Side-chain replacements in a nanobody against a Moraxella LprI-domain protein

The target is a lysozyme inhibitor LprI N-terminal domain-containing protein from Moraxella.

Target sequence: MIKLLQKSALIIALSLPFMAYANSAASLTAHEEAAVDFCSFATEGVMRIAAARQVGIDKAKLVGELNQSMGAMRSQMAAATADTLDQYWKDATERLYQEPIYDSEPDKQAFVMAVGESSFNHCLEQTLAAPKA

Starting nanobody, numbered sequentially along the chain: EVQLQASGGGLVQAGGSLRLSCAASGSFIILYDMAWYRQSPGKERELVAKSFPDDKTYADSVKGRFTISNDAAKNTVDLQMNSLKPEDTAVYYCNANRRKYRGIRLRELDVWGQGTQVTVSS

This is the structural model for those sequences.
Amino acid sequence: MIKLLQKSALIIALSLPFMAYANSAASLTAHEEAAVDFCSFATEGVMRIAAARQVGIDKAKLVGELNQSMGAMRSQMAAATADTLDQYWKDATERLYQEPIYDSEPDKQAFVMAVGESSFNHCLEQTLAAPKA
Amino acid sequence: EVQLQASGGGLVQAGGSLRLSCAASGSFIILYDMAWYRQSPGKERELVAKSFPDDKTYADSVKGRFTISNDAAKNTVDLQMNSLKPEDTAVYYCNANRRKYRGIRLRELDVWGQGTQVTVSS
């Protein structure tokens, strides 16, 4: 599931192409491009967790799948990055599994999209605020 | 990675009905714009129906006859096809698409299932 990213320039230490940072960026630093790439990937995981909650996947089953995915991914990225993602998704799981499961399909989807927007913005703020080379 | 499996095609008389089903695995349909496309011999692939759960779009040629429906719990997207006509004969494809959204930057995804043949005899 999370292994989707192994098919392209997923190795964070090796590729830092800038994706759209919002819709208007003229030029961005390598640090900003890396932040967008990281936060996009982290947010995809958070949205998958929100979706799993909304469709009723048992929390223990989801955690087991996350652990398997992290095990497979650790050889593909820096250890510090893997640890950050693991903690980020584990924390998201705790929060998102306390939310109600909405009754209608549109409400489930709206919830997942709102979670994605909030997660991406928060991740970007935290990542860009950190003093890094 | 999301994988899509389409089923339910077959041979049917004009005026008949068929229900196509697209089963998703490896991901959840509520993360994507789900769609059905079709391709008739010698023609380009065309959109038949598109569903984001609160917004559905149909090709003019199928409005009122076809209904797309999502089931997040079953992780399926169905296409109910009524009042079938010979011109509905085609290979039908399920599609999962995710585009960039304002305020979020997600990887774009465009995934296709294997086609299922629908043949409508006159």
């Amino acid at each position: 599931m999370i292994k989707l990213l192994q098919k392209s320039a997923l190795i964070i230490a090796l590729s830092l192409p800038f994706m759209a940072y919002a819709n208007s960026a003229a030029s961005l630093t390598a640090h900003e491009e890396a932040a967008v790439d990281f936060c996009s990937f982290a947010t995809e995981g958070v949205m998958r967790i929100a979706a799993a909650r909304q469709v009723g996947i048992d929390k223990a089953k989801l955690v087991g799948e996350l652990n398997q995915s992290m095990g497979a991914m650790r050889s593909q990225m820096a250890a510090a990055t893997a640890d950050t993602l693991d903690q980020y998704w584990k924390d998201a799981t705790e929060r998102l599994y306390q939310e109600p499961i909405y009754d209608s399909e549109p409400d489930k989807q709206a919830f997942v999209m709102a979670v994605g927007e909030s997660s991406f913005n928060h991740c970007l703020e935290q990542t860009l605020a950190a003093p890094k080379a | 990675e999301v994988q899509l499996q389409a089923s339910g095609g077959g041979l049917v008389q004009a005026g008949g009905s068929l229900r196509l089903s697209c089963a998703a695995s490896g991901s959840f349909i509520i993360l994507y714009d789900m769609a059905w496309y079709r391709q008739s011999p010698g023609k380009e692939r065309e959109l038949v129906a598109k569903s984001f759960p609160d917004d559905k779009t149909y090709a003019d040629s199928v409005k009122g006859r076809f209904t797309i429906s999502n089931d997040a719990a079953k992780n399926t997207v169905d296409l109910q096809m009524n009042s079938l006509k010979p011109e509905d004969t085609a290979v039908y494809y399920c599609n999962a698409n995710r585009r960039k959204y304002r305020g979020i930057r997600l990887r774009e995804l465009d995934v296709w299932g294997q086609g299922t043949q629908v043949t409508v005899s006159s």

All structures and binding changes here are computed, not measured.

1. Together, G103R and L106F in CDR3 are predicted to boost affinity greatly over the starting design. Gly103 only grazes the target, whereas Arg103 hydrogen-bonds to its Asn121. Leu106 rests against target Thr43 and Met47, and Phe106 against Glu44 and Met47. Nearby, binder Ile104 and Arg105 change partners, with Arg105 gaining salt bridges to target Glu33 and Asp37. Better charge pairing may explain the gain, though neither replacement can be credited alone. Both are carried forward in the reference, the best design so far.

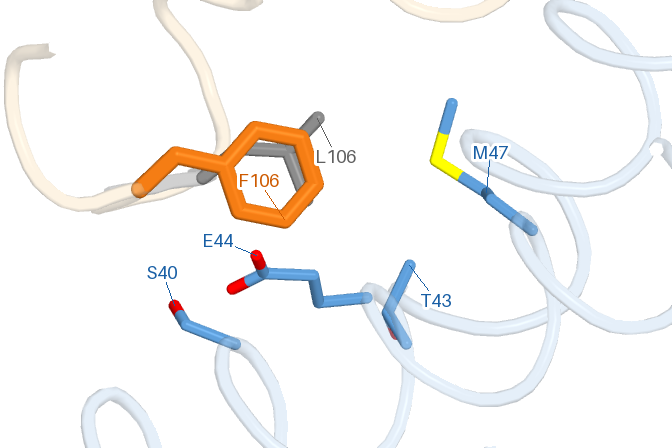
L106F, with the old side chain in gray, the new one in orange, and target Ser40, Thr43, Glu44 and Met47 in blue. The close-ups each come from a single predicted structure, whose polar contacts are dashed; the description keeps to bonds found in a majority of the models.

2. With R98I and F106W under evaluation, the result is a far looser predicted binder than the reference. In the reference, binder Arg98 forms a salt bridge with target Glu44, which Phe106 also touches. Isoleucine cannot pair with that charge, and tryptophan may be too bulky. The variant cannot be placed reliably on the target, so both explanations are inferences.

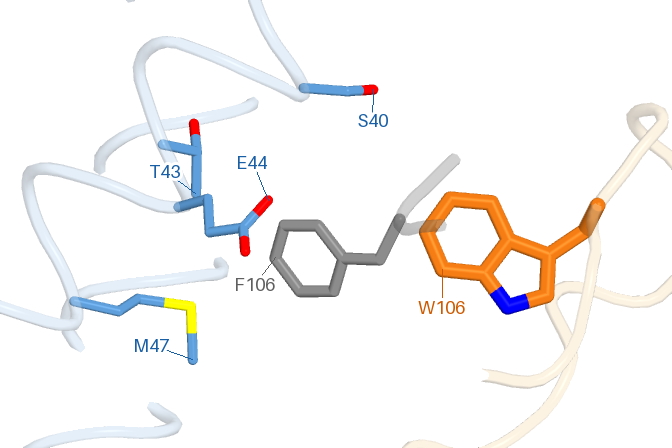
F106W near target Glu44 and Met47, with the variant laid onto the reference pose.

3. Think of Y101M with R105N as a large downgrade to predicted binding. In the reference CDR3, Tyr101 lies against target Met113, and Arg105 pairs with target Glu33 and Asp37. Short, neutral asparagine cannot make those salt bridges, a plausible cause of the loss. However, no dependable pose emerges, and losing the tyrosine ring may also matter.

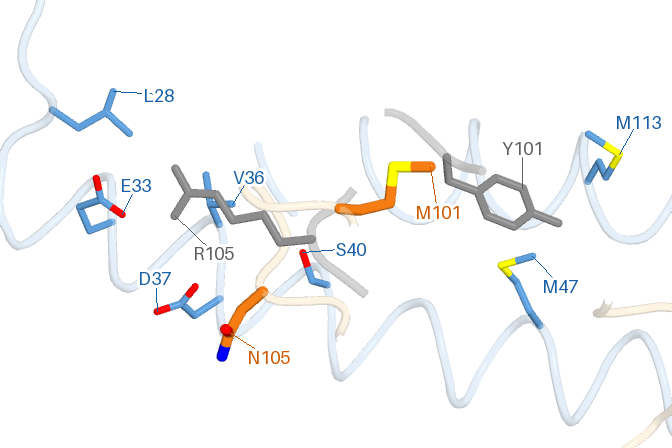
R105N and Y101M laid onto the reference pose, with target residues including Glu33, Asp37 and Met113.

4. Here is how the P53F and I104F variant fares: it is predicted to bind far worse. In the reference, Pro53 of CDR2 touches target Gln109, and Ile104 of CDR3 sits against target Ser40 and Phe120. A large ring could crowd either site, and removing proline could loosen CDR2, but the modelled complex is too uncertain to tell.

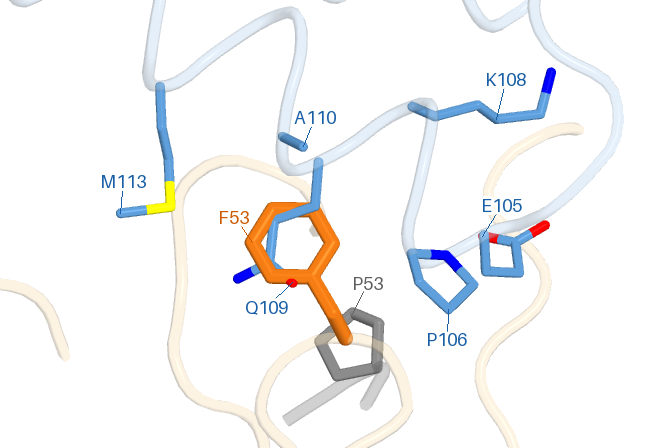
P53F laid onto the reference pose, near target Pro106, Gln109 and Met113.

5. The binder bearing P53K and D54S is expected to engage the target about as tightly as the reference does. Lys53 makes a backbone hydrogen bond to target Gln109 and touches Ala110, while Ser54 meets target Pro106 as the aspartate does. Elsewhere, binder Ile30 gains contact with target Val112, and binder Gly26 loses its backbone hydrogen bond to target Arg48. CDR2 apparently can do without this proline and this charge, but the reference stays.

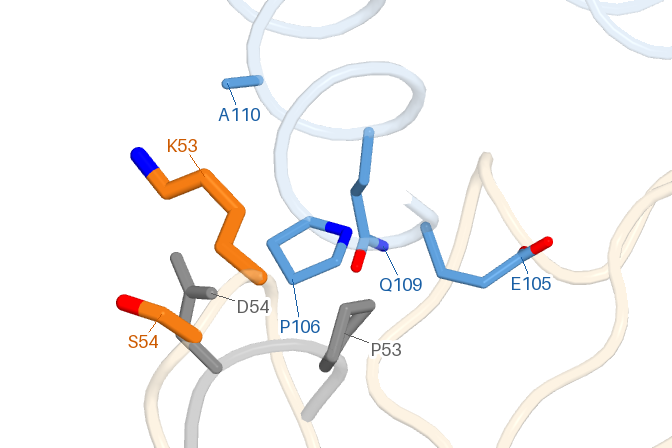
P53K and D54S beside target Glu105, Pro106, Gln109 and Ala110.

6. As far as predicted binding goes, R98G with F106R is severely detrimental. Gly98 gives up the salt bridge to target Glu44. The pose shifts, and binder position 106 leaves target Glu44 and Met47 to pair with Glu33 and Asp37, the acids that binder Arg105 already serves in the reference. The new arginine thus seems a poor trade for the lost hold around target Glu44.

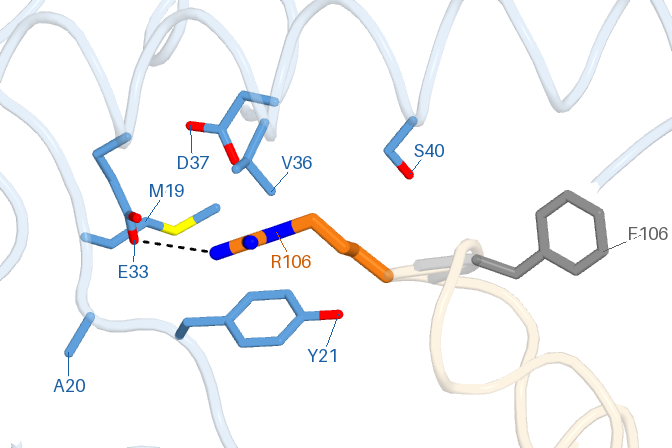
F106R near target Glu33, Val36, Asp37 and Ser40, with the old binder laid onto the new pose.

7. The I104Y and F106L replacements sharply compromise computed affinity. Binder position 104 keeps target Phe120 and exchanges Ser40 for Thr43, Gly116 and Glu117, while Leu106 still touches target Glu44 and Met47. These contacts do not explain so large a loss. Tyrosine may fit less well than isoleucine, or leucine may cover its patch less fully than phenylalanine.

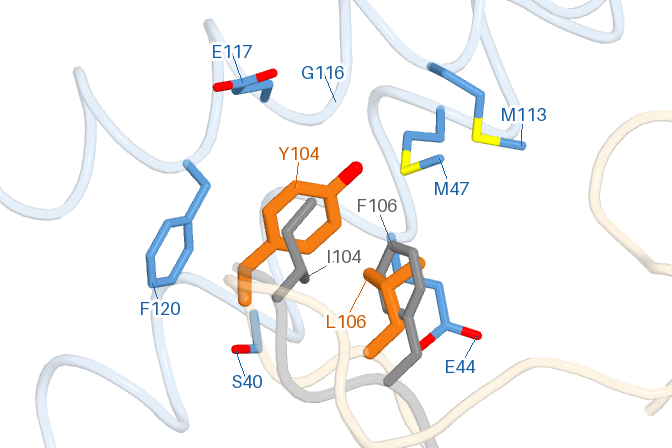
I104Y and F106L among target residues including Glu44, Met47, Glu117 and Phe120.

8. The pair being evaluated is F28L and R105H, and it gives a looser predicted binder than the reference. In CDR1, Phe28 covers a hydrophobic patch of target Ala51, Ala52, Val55 and Ile57, of which Leu28 reaches only Ala51 and Val55. His105 keeps its contacts with target Val36 and Ser40 but lacks the salt bridges to Glu33 and Asp37, as suits a shorter, mostly neutral side chain. Binder Gly26 also loses its bond to target Arg48. Any of these losses could contribute.

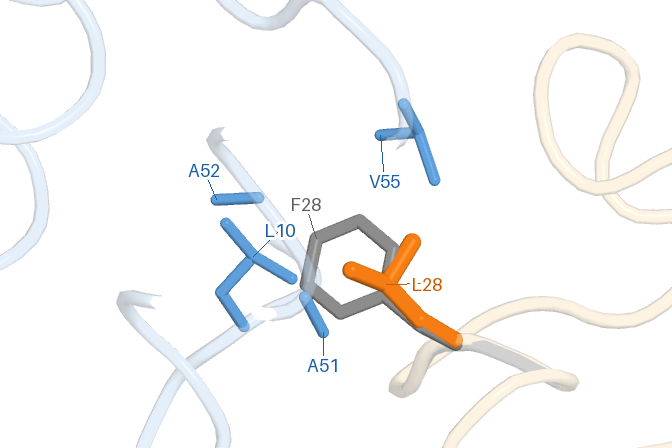
F28L near target Ala51, Ala52 and Val55, with the old binder laid onto the new pose.

9. Think of R99S with Y101T as a downgrade to modelled binding. In CDR3, Arg99 only brushes target Met113, and Ser99 has no lasting contact. Tyr101 lies against that same methionine, whereas Thr101 merely skims target Glu117. Aromatic rings pair well with methionine, so losing the tyrosine is the likelier cause, though the two replacements are not separated.

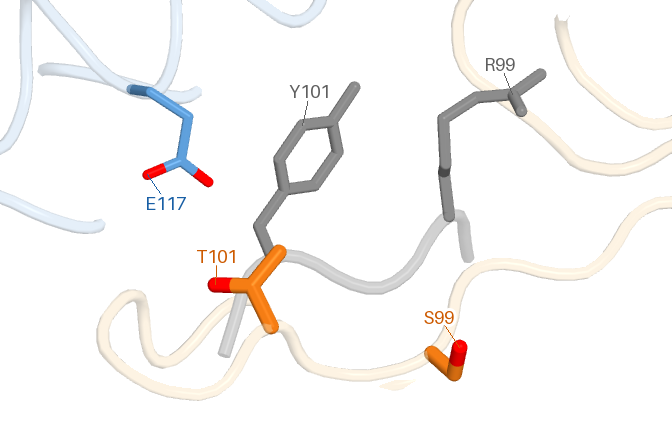
Y101T and R99S with target Glu117, the old binder laid onto the new pose.

10. Here is how the S27D and L109I variant fares: it is predicted to bind better. In CDR1, Ser27 hardly reaches target Arg48, but Asp27 forms a salt bridge with it, while the backbone bond from binder Gly26 is lost. In CDR3, Arg102 gains a salt bridge to target Glu117, although Arg98 now lies near the like charge of target Arg48. Binder position 109 has no stable contact before or after. The new charge pairs probably help, but an indirect effect of Ile109 remains possible. This variant becomes the reference.

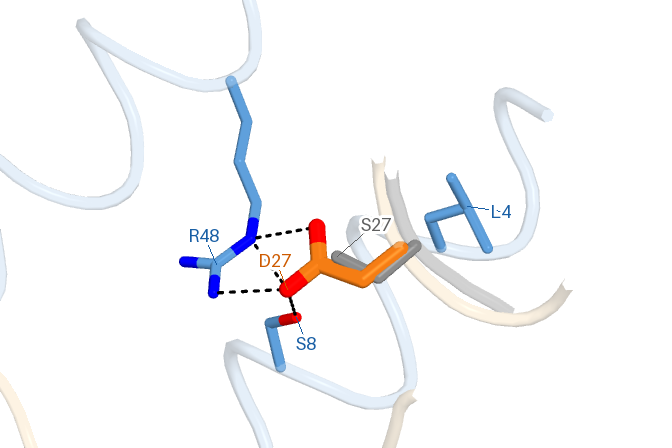
S27D near target Leu4, Ser8 and Arg48, with the old binder laid onto the new pose.

11. The binder bearing G26F and F106L is predicted to engage the target less tightly than the new reference does. Gly26 grazes target Ser8, Phe26 finds no steady partner, and Leu106 retains target Glu44 and Met47. The pose shifts: binder Arg103 and Arg105 gain some packing, but Arg102 loses its salt bridge to target Glu117 and Ile30 leaves target Lys108. As in trial 7, leucine at 106 accompanies a loss, which suggests a preference for phenylalanine without proving it.

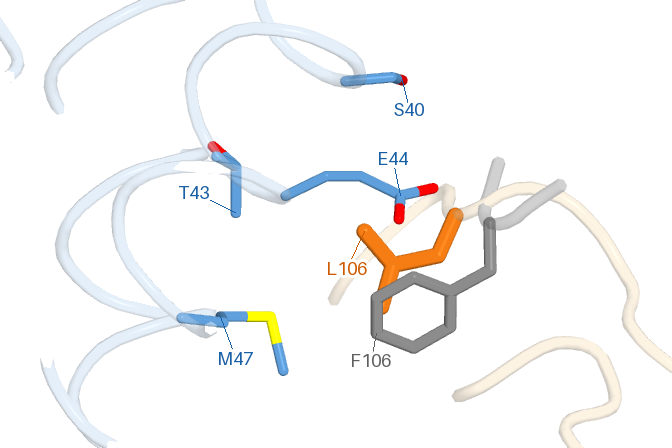
F106L beside target Ser40, Thr43, Glu44 and Met47.

12. As far as computed binding goes, G26T with D54S is roughly neutral. Thr26 gives up only a faint touch on target Ser8, and Ser54 keeps the contact with target Pro106. As in trial 5, the charge at binder position 54 seems dispensable, reasonably so beside an uncharged proline. The reference is unchanged.

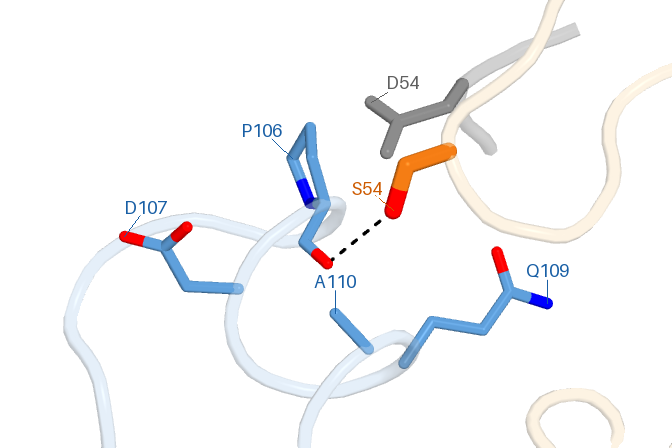
D54S beside target Pro106, Asp107, Gln109 and Ala110.

13. The F28L and I104V replacements compromise predicted affinity. Both shrink a hydrophobic side chain: Leu28 no longer reaches target Ala52, and Val104 no longer reaches target Thr43. Binder Ile30 also loses its backbone hydrogen bond to target Gln109, and binder Phe52 leaves target Gln109 and Met113. The smaller residues may seat the whole nanobody less snugly.

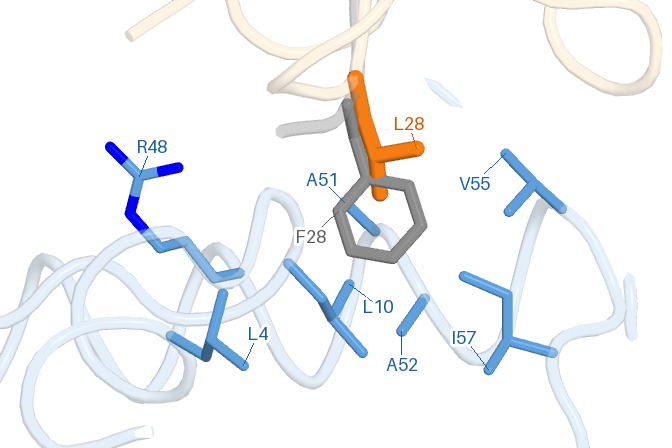
F28L with target residues including Ala51, Ala52, Val55 and Ile57.

14. With L31W and I104Y under evaluation, the result is a far looser predicted binder than the reference. In CDR1, Leu31 nestles against target Met47 and Arg48. The variant adopts a different pose, with Trp31 against target Arg48, Leu62 and Leu66, and Tyr104 against target Phe38 instead of Ser40, Thr43 and Phe120. One or both rings may be too large for the original arrangement.

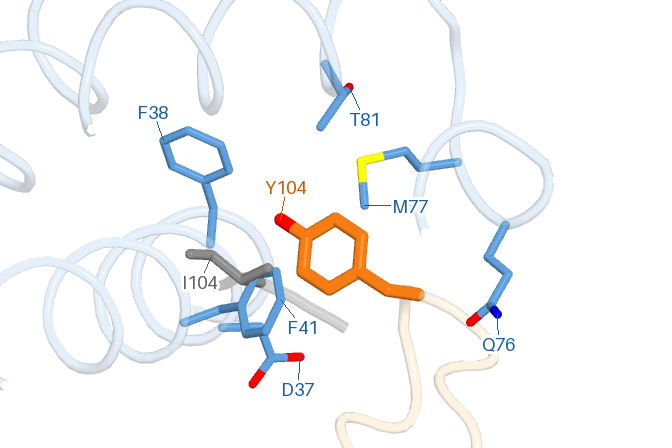
I104Y near target Asp37, Phe38 and Phe41, with the old binder laid onto the new pose.

15. Think of L31W with R107V as a large downgrade to expected binding. The pose again differs, with Trp31 reaching target Arg48, Leu62, Glu65 and Leu66. In CDR3, Arg107 makes a backbone hydrogen bond to target Glu44, whereas Val107 has no lasting contact. Tryptophan at 31 is common to this displaced pose and the previous one, making it a suspect, though it is not tested alone.

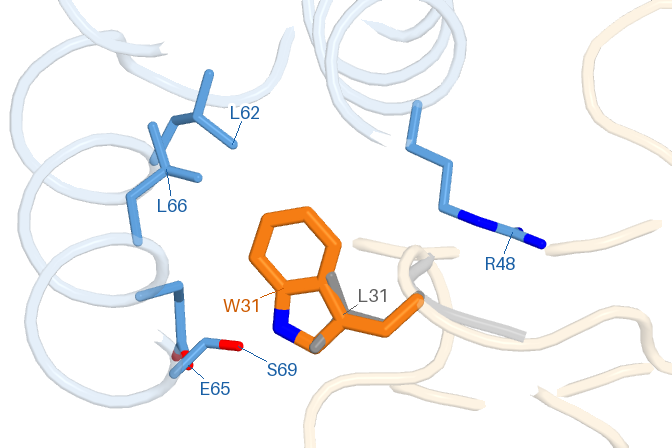
L31W near target Arg48, Leu62, Glu65 and Leu66, with the old binder laid onto the new pose.

16. Here is how the I104S and R105H variant fares: it is predicted to bind far worse. No trustworthy pose is found, so the explanation rests on the reference. Serine offers little of the hydrophobic surface that binder Ile104 presents to target Thr43 and Phe120, and histidine is unlikely to sustain the salt bridges from binder Arg105 to target Glu33 and Asp37.

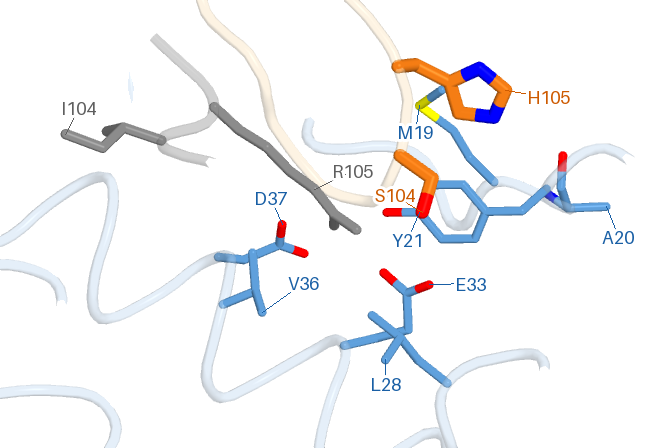
R105H and I104S laid onto the reference pose, with target residues including Glu33, Val36 and Asp37.

The best design overall comes from trial 10. It carries S27D, G103R, L106F and L109I, has a confidently modelled interface, and is predicted to bind far better than the start.

Final sequence: EVQLQASGGGLVQAGGSLRLSCAASGDFIILYDMAWYRQSPGKERELVAKSFPDDKTYADSVKGRFTISNDAAKNTVDLQMNSLKPEDTAVYYCNANRRKYRRIRFREIDVWGQGTQVTVSS

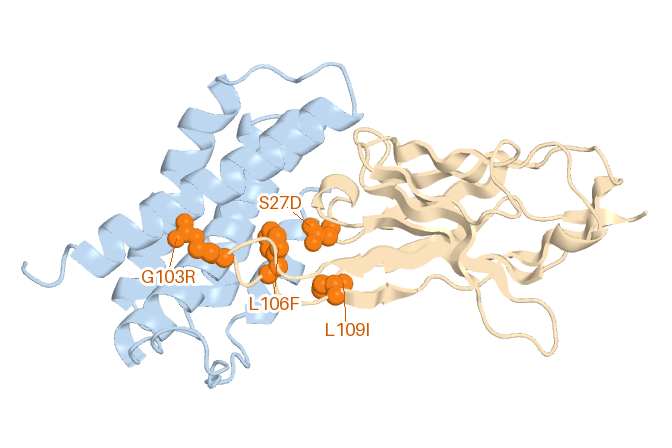
The final complex, with the target in pale blue, the binder in pale orange and the side chains changed from the start as orange spheres.

Because every replacement comes paired with another, preferences at single positions are inferences. The predictions favor a positively charged CDR3 along the target's acidic helices: Arg105 against target Glu33 and Asp37, Arg98 against Glu44, and Arg102 against Glu117, with Arg103 hydrogen-bonding to Asn121. In CDR1, they favor an acid at 27 facing target Arg48.

They also favor closely sized hydrophobic side chains on the binder: Phe28 on the target patch around Ala51 and Val55, Leu31 and Phe106 on target Met47, Ile104 on target Phe120, and Tyr101 on target Met113. Binder positions 26, 53 and 54 tolerate the polar residues tried, without predicted gain. The changes to avoid are removing the arginines at 98 and 105, shrinking the side chains at 28, 101, 104 or 106, and adding bulky rings at 31 or 104.